Engineer: How does an antibody grip a surface where hydrophobic side chains lie among glutamates and exposed loop backbone? That is the problem posed by the PRC barrel domain of ribosome maturation factor RimM from Heliobacterium modesticaldum.

The target sequence is PDSYYHFQLEGLSVFTEAGERLGQIEEILETGSNDVYVVRQASPPGEVLIPALKSVVLKVDLAAGTMTVRLPDGL

The starting antibody Fv is VH: EVQLVQSGAEVKKPGESLKISCKGSGYNFAKSPHGWVRQMPGKGLEWMGLIWPGLDFTEYSPSFQGQVTISADKSITTAYLQWSSLKASDTAMYYCARINLQLARALDSWGQGTLVTVSS VL: DIVMTQTPLSSPVTLGQPASISCRSSQSLQDKFGTNFLSWLQQRPGQPPRLLIYEGSKRFSGVPDRFSGSGAGTDFTLKISRVEAEDVGVYYCMQSRTPLFTFGGGTKVEIK

Structure prediction before any mutation:
């Protein structure tokens, strides 16, 4: 419940708490500590890196195909 | 103008602690990861690890895990590299650099370096 | 760990002549979207490194057009079309494909 296989997470749509869609998880970068989710969308092209921290990843809903994250504001 | 300004050179003895700093200005410090790079005298560049201040996320190269502490204070836009007990082999130049996520994670801005000399 | 191998270790060059530096990685630096996570850095004597090329081939702001990068995947090249005195220094490739960044061993460019 508090961990997931990478195949379960790849392809999930990632949203902020406010409901803004950041893209899909296209890749998971393994580290010695926390994994990093590479979230991309095609238009506009861009990459957002999401560390798999409890303070950042708020919810994973495999049935809905979504992940909700908390990112710092612009300041 | 993006700038990274590091604290001044240090001369230390083995066993002493040390905390060096890297102050960023001209950009949103909390949104950018920052890395530390070691260069031993006459040698190449070595990645030590990074911190993403807005997320309190820190990652270390395996060679440096447990050897140093990387931290930041967002309120003064400053990253830190810290040793609890220096060794003579820690003698090196230490650089901080900003990781630019829009440039394929390139290190697009570098501090001037902090020379740390550890000798008895 | 992605191992980055640079050749040559030293490149003595006559002023005005070209220089070419090779960087090979042990794993592809290209993601599924075609982006190459390879940078070239220049370190002049007594100075910090500075970014020259990102994404394998894109020139960073303020870098003269005599510097060019090419390649993809595992094989990358930095070229200086006409070496000038200020180009003396050590050049490094760096990969940022994985969270553990790694550098090539460096290539010293010097005037002969």
């Amino acid at each position: 419940p508090d961990s997931y296989y990478h195949f379960q997470l790849e392809g999930l749509s990632v949203f902020t708490e406010a409901g803004e869609r950041l893209g899909q998880i296209e890749e998971i970068l393994e580290t010695g500590s926390n994994d990093v989710y590479v979230v991309r969308q095609a238009s506009p092209p861009g990459e957002v890196l999401i560390p798999a921290l409890k303070s950042v990843v708020l919810k994973v809903d495999l049935a809905a195909g979504t992940m909700t994250v908390r990112l710092p504001d612009g300041l | 103008e993006v700038q990274l300004v590091q604290s001044g050179a240090e001369v230390k003895k083995p066993g002493e602690s040390l905390k060096i700093s890297c102050k960023g200005s001209g950009y949103n410090f909390a949104k950018s990861p920052h890395g530390w790079v070691r260069q031993m005298p006459g040698k190449g560049l070595e990645w030590m690890g990074l911190i993403w201040p807005g997320l309190d996320f820190t990652e270390y190269s395996p060679s440096f895990q447990g050897q140093v502490t990387i931290s930041a204070d967002k309120s003064i836009t400053t990253a830190y590299l810290q040793w609890s007990s220096l060794k003579a082999s820690d003698t090196a130049m230490y650089y901080c650099a900003r990781i630019n996520l829009q440039l394929a994670r390139a290190l697009d801005s570098w501090g001037q370096g902090t020379l740390v000399t550890v000798s008895s | 760990d992605i191992v980055m191998t640079q050749t040559p270790l030293s490149s003595p060059v006559t002023l005005g002549q070209p220089a070419s530096i090779s960087c090979r990685s042990s794993q592809s630096l290209q993601d599924k979207f075609g982006t190459n996570f390879l940078s070239w850095l220049q370190q002049r004597p007594g100075q910090p490194p500075r970014l020259l090329i990102y994404e394998g081939s894109k020139r960073f702001s303020g870098v003269p057009d005599r510097f060019s990068g090419s390649g993809a995947g595992t094989d990358f090249t930095l070229k200086i079309s006409r070496v000038e005195a200020e180009d003396v220094g050590v050049y490094y490739c760096m990969q940022s494909r994985t969270p553990l960044f790694t550098f090539g061993g460096g290539t010293k460019v010097e005037i002969k």

Analyst: The structures and outcomes here all come from computational prediction, with no binding measured. Residues are numbered sequentially along each chain, not by an antibody scheme.

Engineer: The start is our running best. What do heavy-chain Lys31Arg and light-chain Arg97Val do to it?

Analyst: They are predicted to diminish binding, so neither stays. Lys31 in CDR-H1 only grazes target Gly74, while Arg97 in CDR-L3 forms a salt bridge with target Glu27. Valine cannot pair with that charge, a plausible cause, but the variant has no reliable pose to inspect.

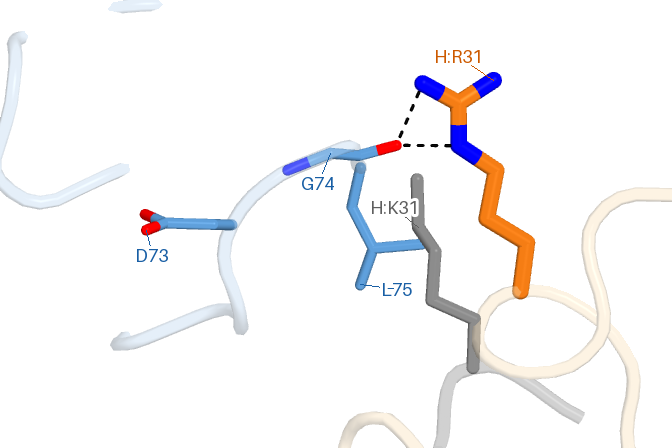
Heavy-chain Lys31Arg near target Asp73, Gly74 and Leu75, with the old side chain gray, the new one orange and target residues blue. Each close-up shows one of several predicted models, with close polar atoms joined by dashes; the text goes by what most predictions agree on, which may be fewer bonds.

Engineer: What about heavy-chain Asn28Thr and Arg105Tyr?

Analyst: A large predicted loss, and both are dropped. Asn28 in CDR-H1 hydrogen-bonds to the backbone of target Gly74, and Arg105 in CDR-H3 pairs with target Glu47. Threonine has less reach and tyrosine no positive charge, so either could matter. Where they would sit is uncertain.

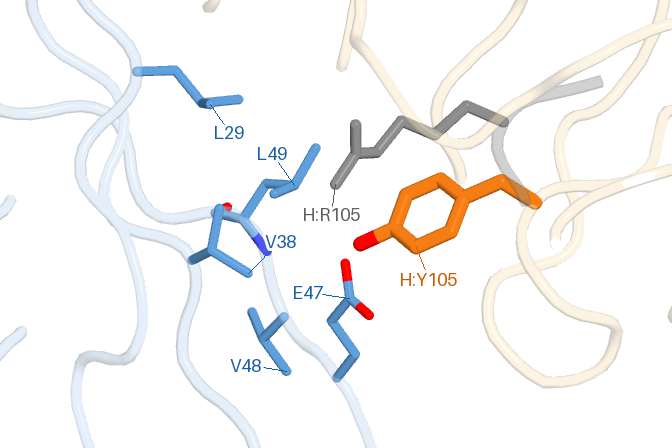
Heavy-chain Arg105Tyr with target Val38, Glu47 and Leu49.

Engineer: And heavy-chain Phe57Ser with Arg105Asn?

Analyst: That pair is expected to hurt, so we keep the start. It removes the CDR-H2 ring resting against target Pro51 and Leu53, along with the charge facing target Glu47. No dependable pose emerges, and the trial cannot separate the two changes.

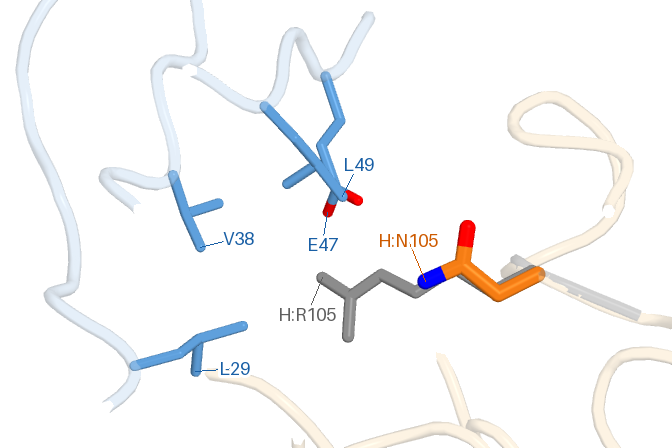
Heavy-chain Arg105Asn, laid onto the earlier design's pose, near target Glu47 and Leu49.

Engineer: How does heavy-chain Glu59His fare?

Analyst: Predicted binding is essentially unchanged, and glutamate stays. This CDR-H2 residue lies against target Thr31 and hydrogen-bonds to target Ser33 and the Gly32 backbone. Histidine still touches Thr31 and bonds to its backbone instead, apparently an even trade.

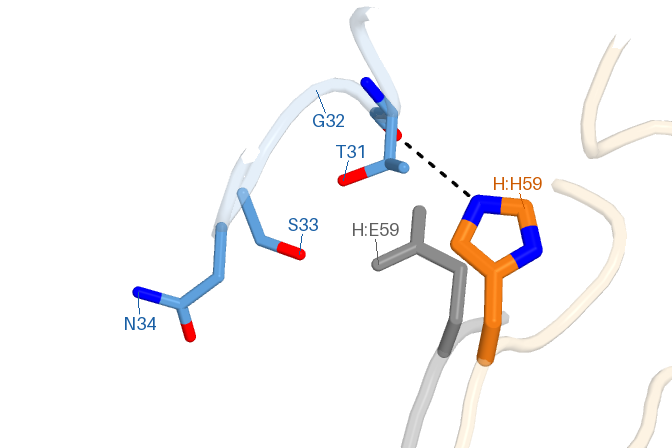
Heavy-chain Glu59His beside target Thr31, Gly32 and Ser33.

Engineer: Suppose we combine heavy-chain Phe57Leu and Glu59Val.

Analyst: The prediction is about level, so the running best stands. Leucine trades target Pro51 and Leu53 for Thr31, which valine also touches, without glutamate's hydrogen bonds. Elsewhere, heavy-chain Arg105 settles against target Glu47, while light-chain Asp31 approaches the like-charged target Glu26. Both changed positions seem fairly tolerant.

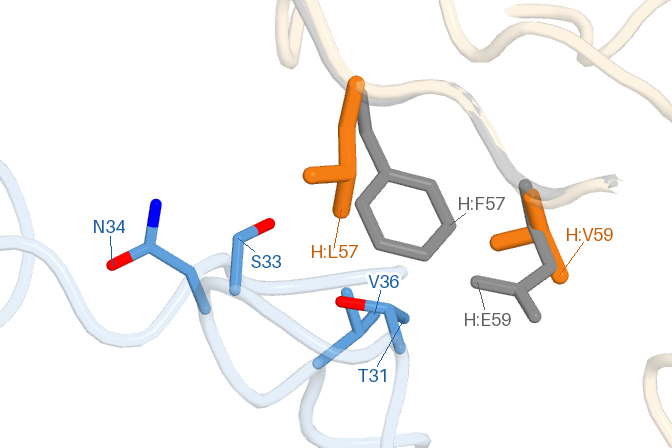
Heavy-chain Phe57Leu and Glu59Val near target Thr31, Ser33 and Val36, with the old binder laid onto the new pose.

Engineer: What does heavy-chain Leu55Tyr do?

Analyst: It is predicted to boost binding greatly and becomes the running best. Leucine, in CDR-H2, contacts target Pro51 and Pro72. Tyrosine keeps both and reaches target Val56, while heavy-chain Trp52 gains contact with Pro51. Aromatic rings sit well against prolines, so the larger side chain probably covers this hydrophobic patch more fully.

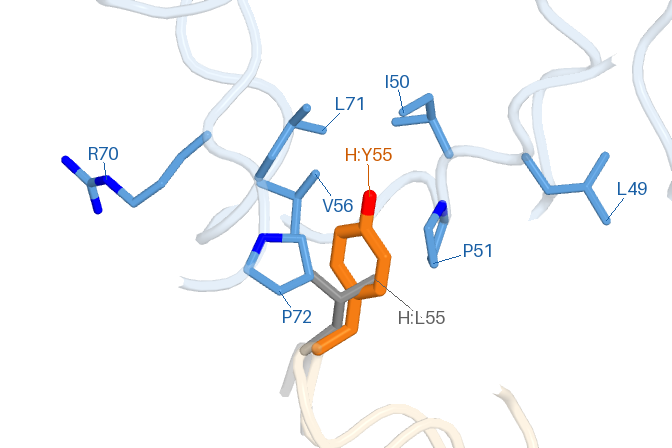
Heavy-chain Leu55Tyr among target Pro51, Val56 and Pro72.

Engineer: From there, what of heavy-chain Tyr55Glu with light-chain Asp31Lys?

Analyst: They are expected to hurt badly and are discarded. In CDR-L1, Lys31 replaces a faint contact with target Arg40 by a salt bridge to target Glu27. But Glu55 merely brushes target Asn34 and Pro51, the pose shifts, and heavy-chain Trp52 and Phe57 leave Pro51. A charge facing the hydrophobic patch may cost more than the bridge returns.

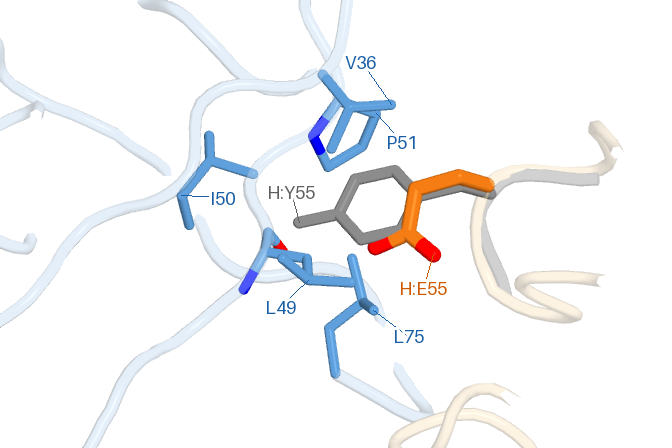
Heavy-chain Tyr55Glu near target Leu49, Pro51 and Leu75, with the old binder laid onto the new pose.

Engineer: And light-chain Arg97Glu alone?

Analyst: The predicted loss is large, so arginine remains. An acid replaces the salt-bridge partner of target Glu27, and the complex cannot be placed with confidence. Attraction probably turns into repulsion.

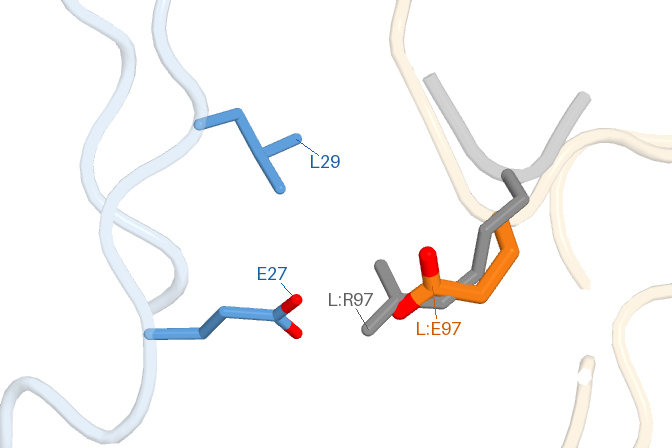
Light-chain Arg97Glu beside target Glu27 and Leu29.

Engineer: How about light-chain Asp31Asn and Pro99Leu?

Analyst: A predicted gain, and both join the running best. In CDR-L3, proline touches target Leu29 and Thr31, whereas leucine meets Leu29 and Val36. Residue 31 goes from skimming target Arg40 to skimming Glu26 and Glu27, and light-chain Lys32 loses its bridge to Glu26. Better hydrophobic fit or less negative charge near the glutamates could be responsible.

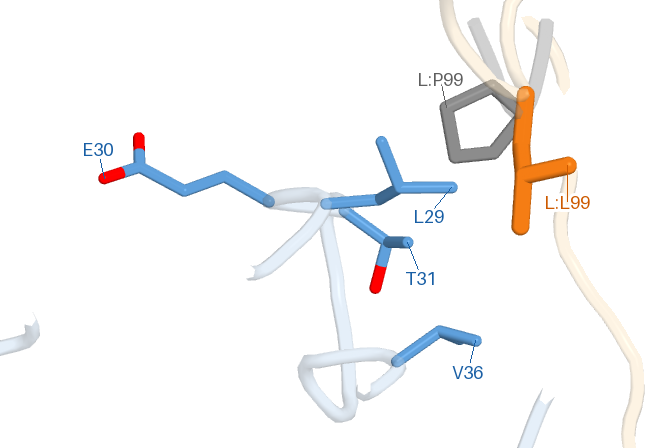
Light-chain Pro99Leu with target Leu29, Thr31 and Val36.

Engineer: What happens with heavy-chain Gly54Tyr and light-chain Arg97Gly?

Analyst: They are predicted to diminish binding sharply, and neither is kept. Tyr54 in CDR-H2 rests on target Pro72, which glycine hardly reaches, but Gly97 cannot bridge to target Glu27. Heavy-chain Tyr55 also loses a contact it has in the running best, with target Leu53. The missing positive charge is the likelier cause, given the other trials at light-chain 97.

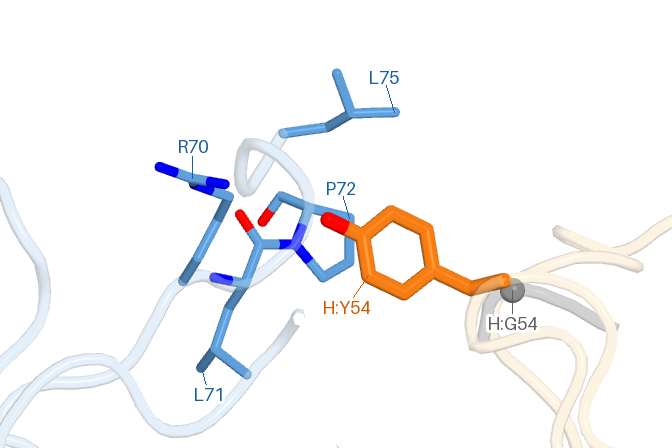
Heavy-chain Gly54Tyr near target Pro72 and Leu75.

Engineer: What about heavy-chain Tyr55Phe?

Analyst: It is expected to hurt, so tyrosine stays. Both rings contact target Pro51, Val56, Pro72 and Leu75, with phenylalanine exchanging Leu53 for Leu71. The hydroxyl seems useful here, but no hydrogen bond to it appears, and the contacts do not explain the loss.

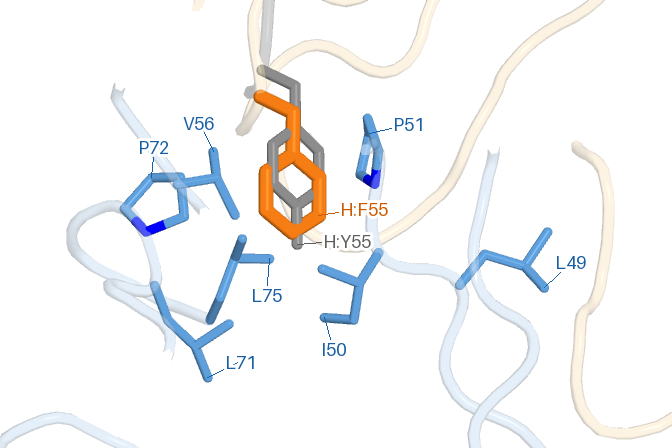
Heavy-chain Tyr55Phe among target Pro51, Val56, Leu71 and Pro72.

Engineer: And heavy-chain Trp52Leu with light-chain Phe33Glu?

Analyst: Together they are expected to help, giving a new running best. Leu52 in CDR-H2 keeps tryptophan's contacts with target Leu49 and Pro51. Glu33 in CDR-L1 gives up packing against target Glu26 and Arg40 and sits near Glu26's like charge, which looks unfavorable.

The benefit may lie elsewhere. Heavy-chain framework Lys74 bonds to the backbone of target Asp73, heavy-chain Leu101 meets target Glu47, and light-chain Lys32 pairs with target Glu10, though contacts with target Leu53 and Ser33 are lost. Neither change can take sole credit.

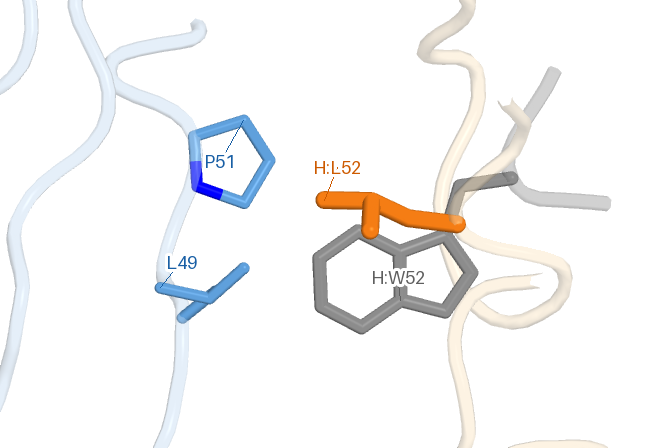
Heavy-chain Trp52Leu beside target Leu49 and Pro51.

Engineer: What do heavy-chain Ala30Leu and Tyr55Phe do together?

Analyst: They make little predicted difference and are not adopted. In CDR-H1, Leu30 lies against target Gly74, whereas alanine only grazes Leu75. Phe55 keeps tyrosine's partners and adds target Ile50 and Leu71, but heavy-chain Lys74 loses its backbone bond. These effects may cancel.

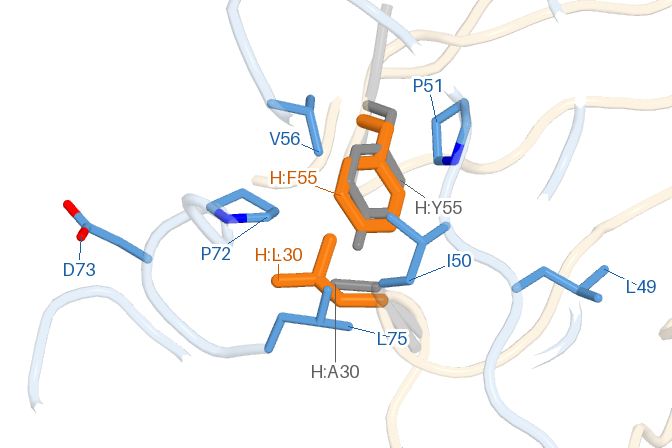
Heavy-chain Tyr55Phe and Ala30Leu with target Ile50, Pro51, Pro72 and Leu75.

Engineer: How does light-chain Arg97Lys compare?

Analyst: Predicted binding holds steady, and the running best keeps arginine. Lysine makes the same salt bridge to target Glu27. Set beside valine, glutamate and glycine, it suggests that positive charge matters more than arginine's particular shape.

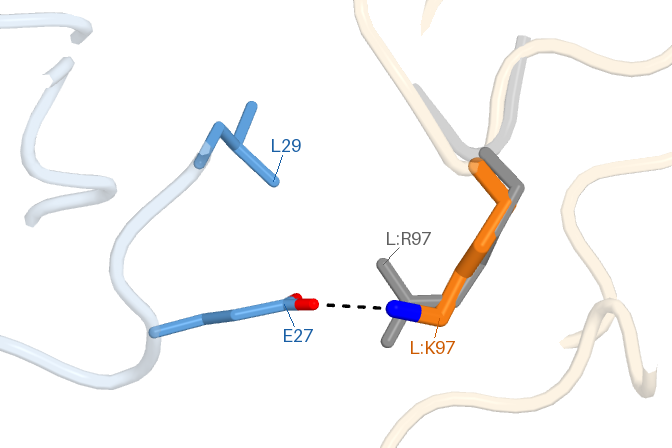
Light-chain Arg97Lys beside target Glu27 and Leu29.

Engineer: What about heavy-chain Leu52Trp with Tyr55Phe?

Analyst: A predicted loss, so both are set aside. Each position keeps its target partners, leaving no local explanation. Farther off, contacts with target Ser33 and Glu26 return, while heavy-chain Lys74 and Leu101 let go of target Asp73 and Glu47. Tryptophan's bulk may alter the seating, but phenylalanine could also contribute.

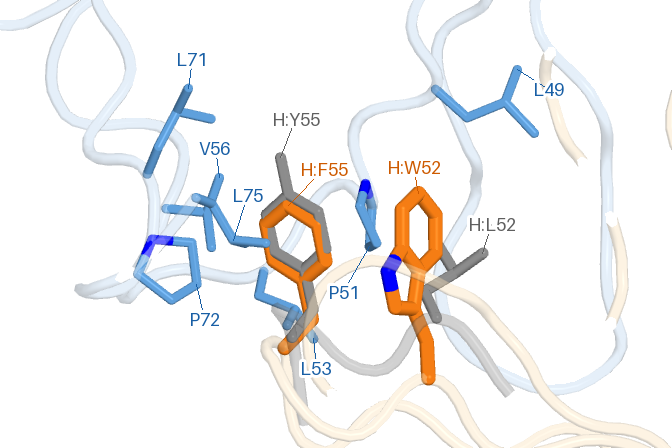
Heavy-chain Tyr55Phe and Leu52Trp with target Leu49, Pro51, Val56 and Pro72.

Engineer: And heavy-chain Tyr55Lys with light-chain Lys32Tyr?

Analyst: This trial is predicted to diminish binding and is not carried forward. Lys55 lies along target Leu49, Ile50 and Pro51 but abandons Val56, Pro72 and Leu75. Tyr32 in CDR-L1 swaps the bridge to target Glu10 for packing against Glu26, Glu27 and Arg40. Light-chain Glu33 gains a bridge to that arginine, while heavy-chain Lys74 loses its bond. Poorer coverage of the hydrophobic patch is a plausible cause.

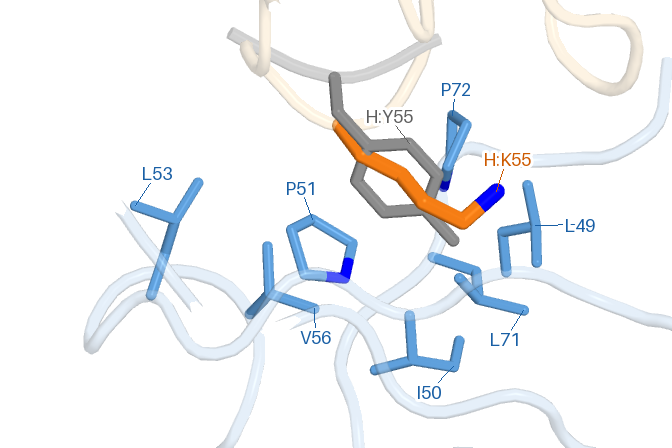
Heavy-chain Tyr55Lys among target Leu49, Ile50, Pro51 and Val56.

Engineer: Which design comes out best overall?

Analyst: The one with heavy-chain Trp52Leu and Leu55Tyr plus light-chain Asp31Asn, Phe33Glu and Pro99Leu. It shows a large predicted gain over the start, with a confidently modelled interface.

Its sequence is VH: EVQLVQSGAEVKKPGESLKISCKGSGYNFAKSPHGWVRQMPGKGLEWMGLILPGYDFTEYSPSFQGQVTISADKSITTAYLQWSSLKASDTAMYYCARINLQLARALDSWGQGTLVTVSS VL: DIVMTQTPLSSPVTLGQPASISCRSSQSLQNKEGTNFLSWLQQRPGQPPRLLIYEGSKRFSGVPDRFSGSGAGTDFTLKISRVEAEDVGVYYCMQSRTLLFTFGGGTKVEIK

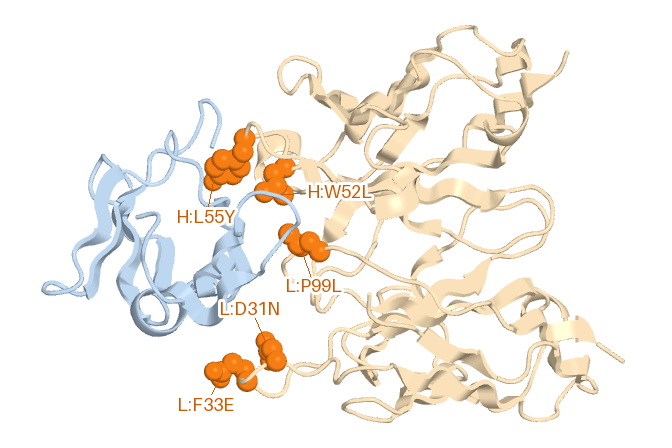
The whole final complex, with the target pale blue, the binder pale orange and side chains that differ from the start as orange spheres.

Engineer: So what does this target want from a binder?

Analyst: Most clearly, the predictions favor tyrosine at heavy-chain 55, covering target Pro51, Val56, Pro72 and Leu75, and arginine or lysine at light-chain 97, opposite target Glu27. With evidence only from paired changes, they also favor heavy-chain Arg105 facing target Glu47, heavy-chain Leu52 on target Leu49 and Pro51, and light-chain Leu99 on target Leu29 and Val36. Heavy-chain 57 and 59 allow some variation. The predictions argue against a charged side chain at heavy-chain 55, and against removing the positive charge at light-chain 97 or heavy-chain 105.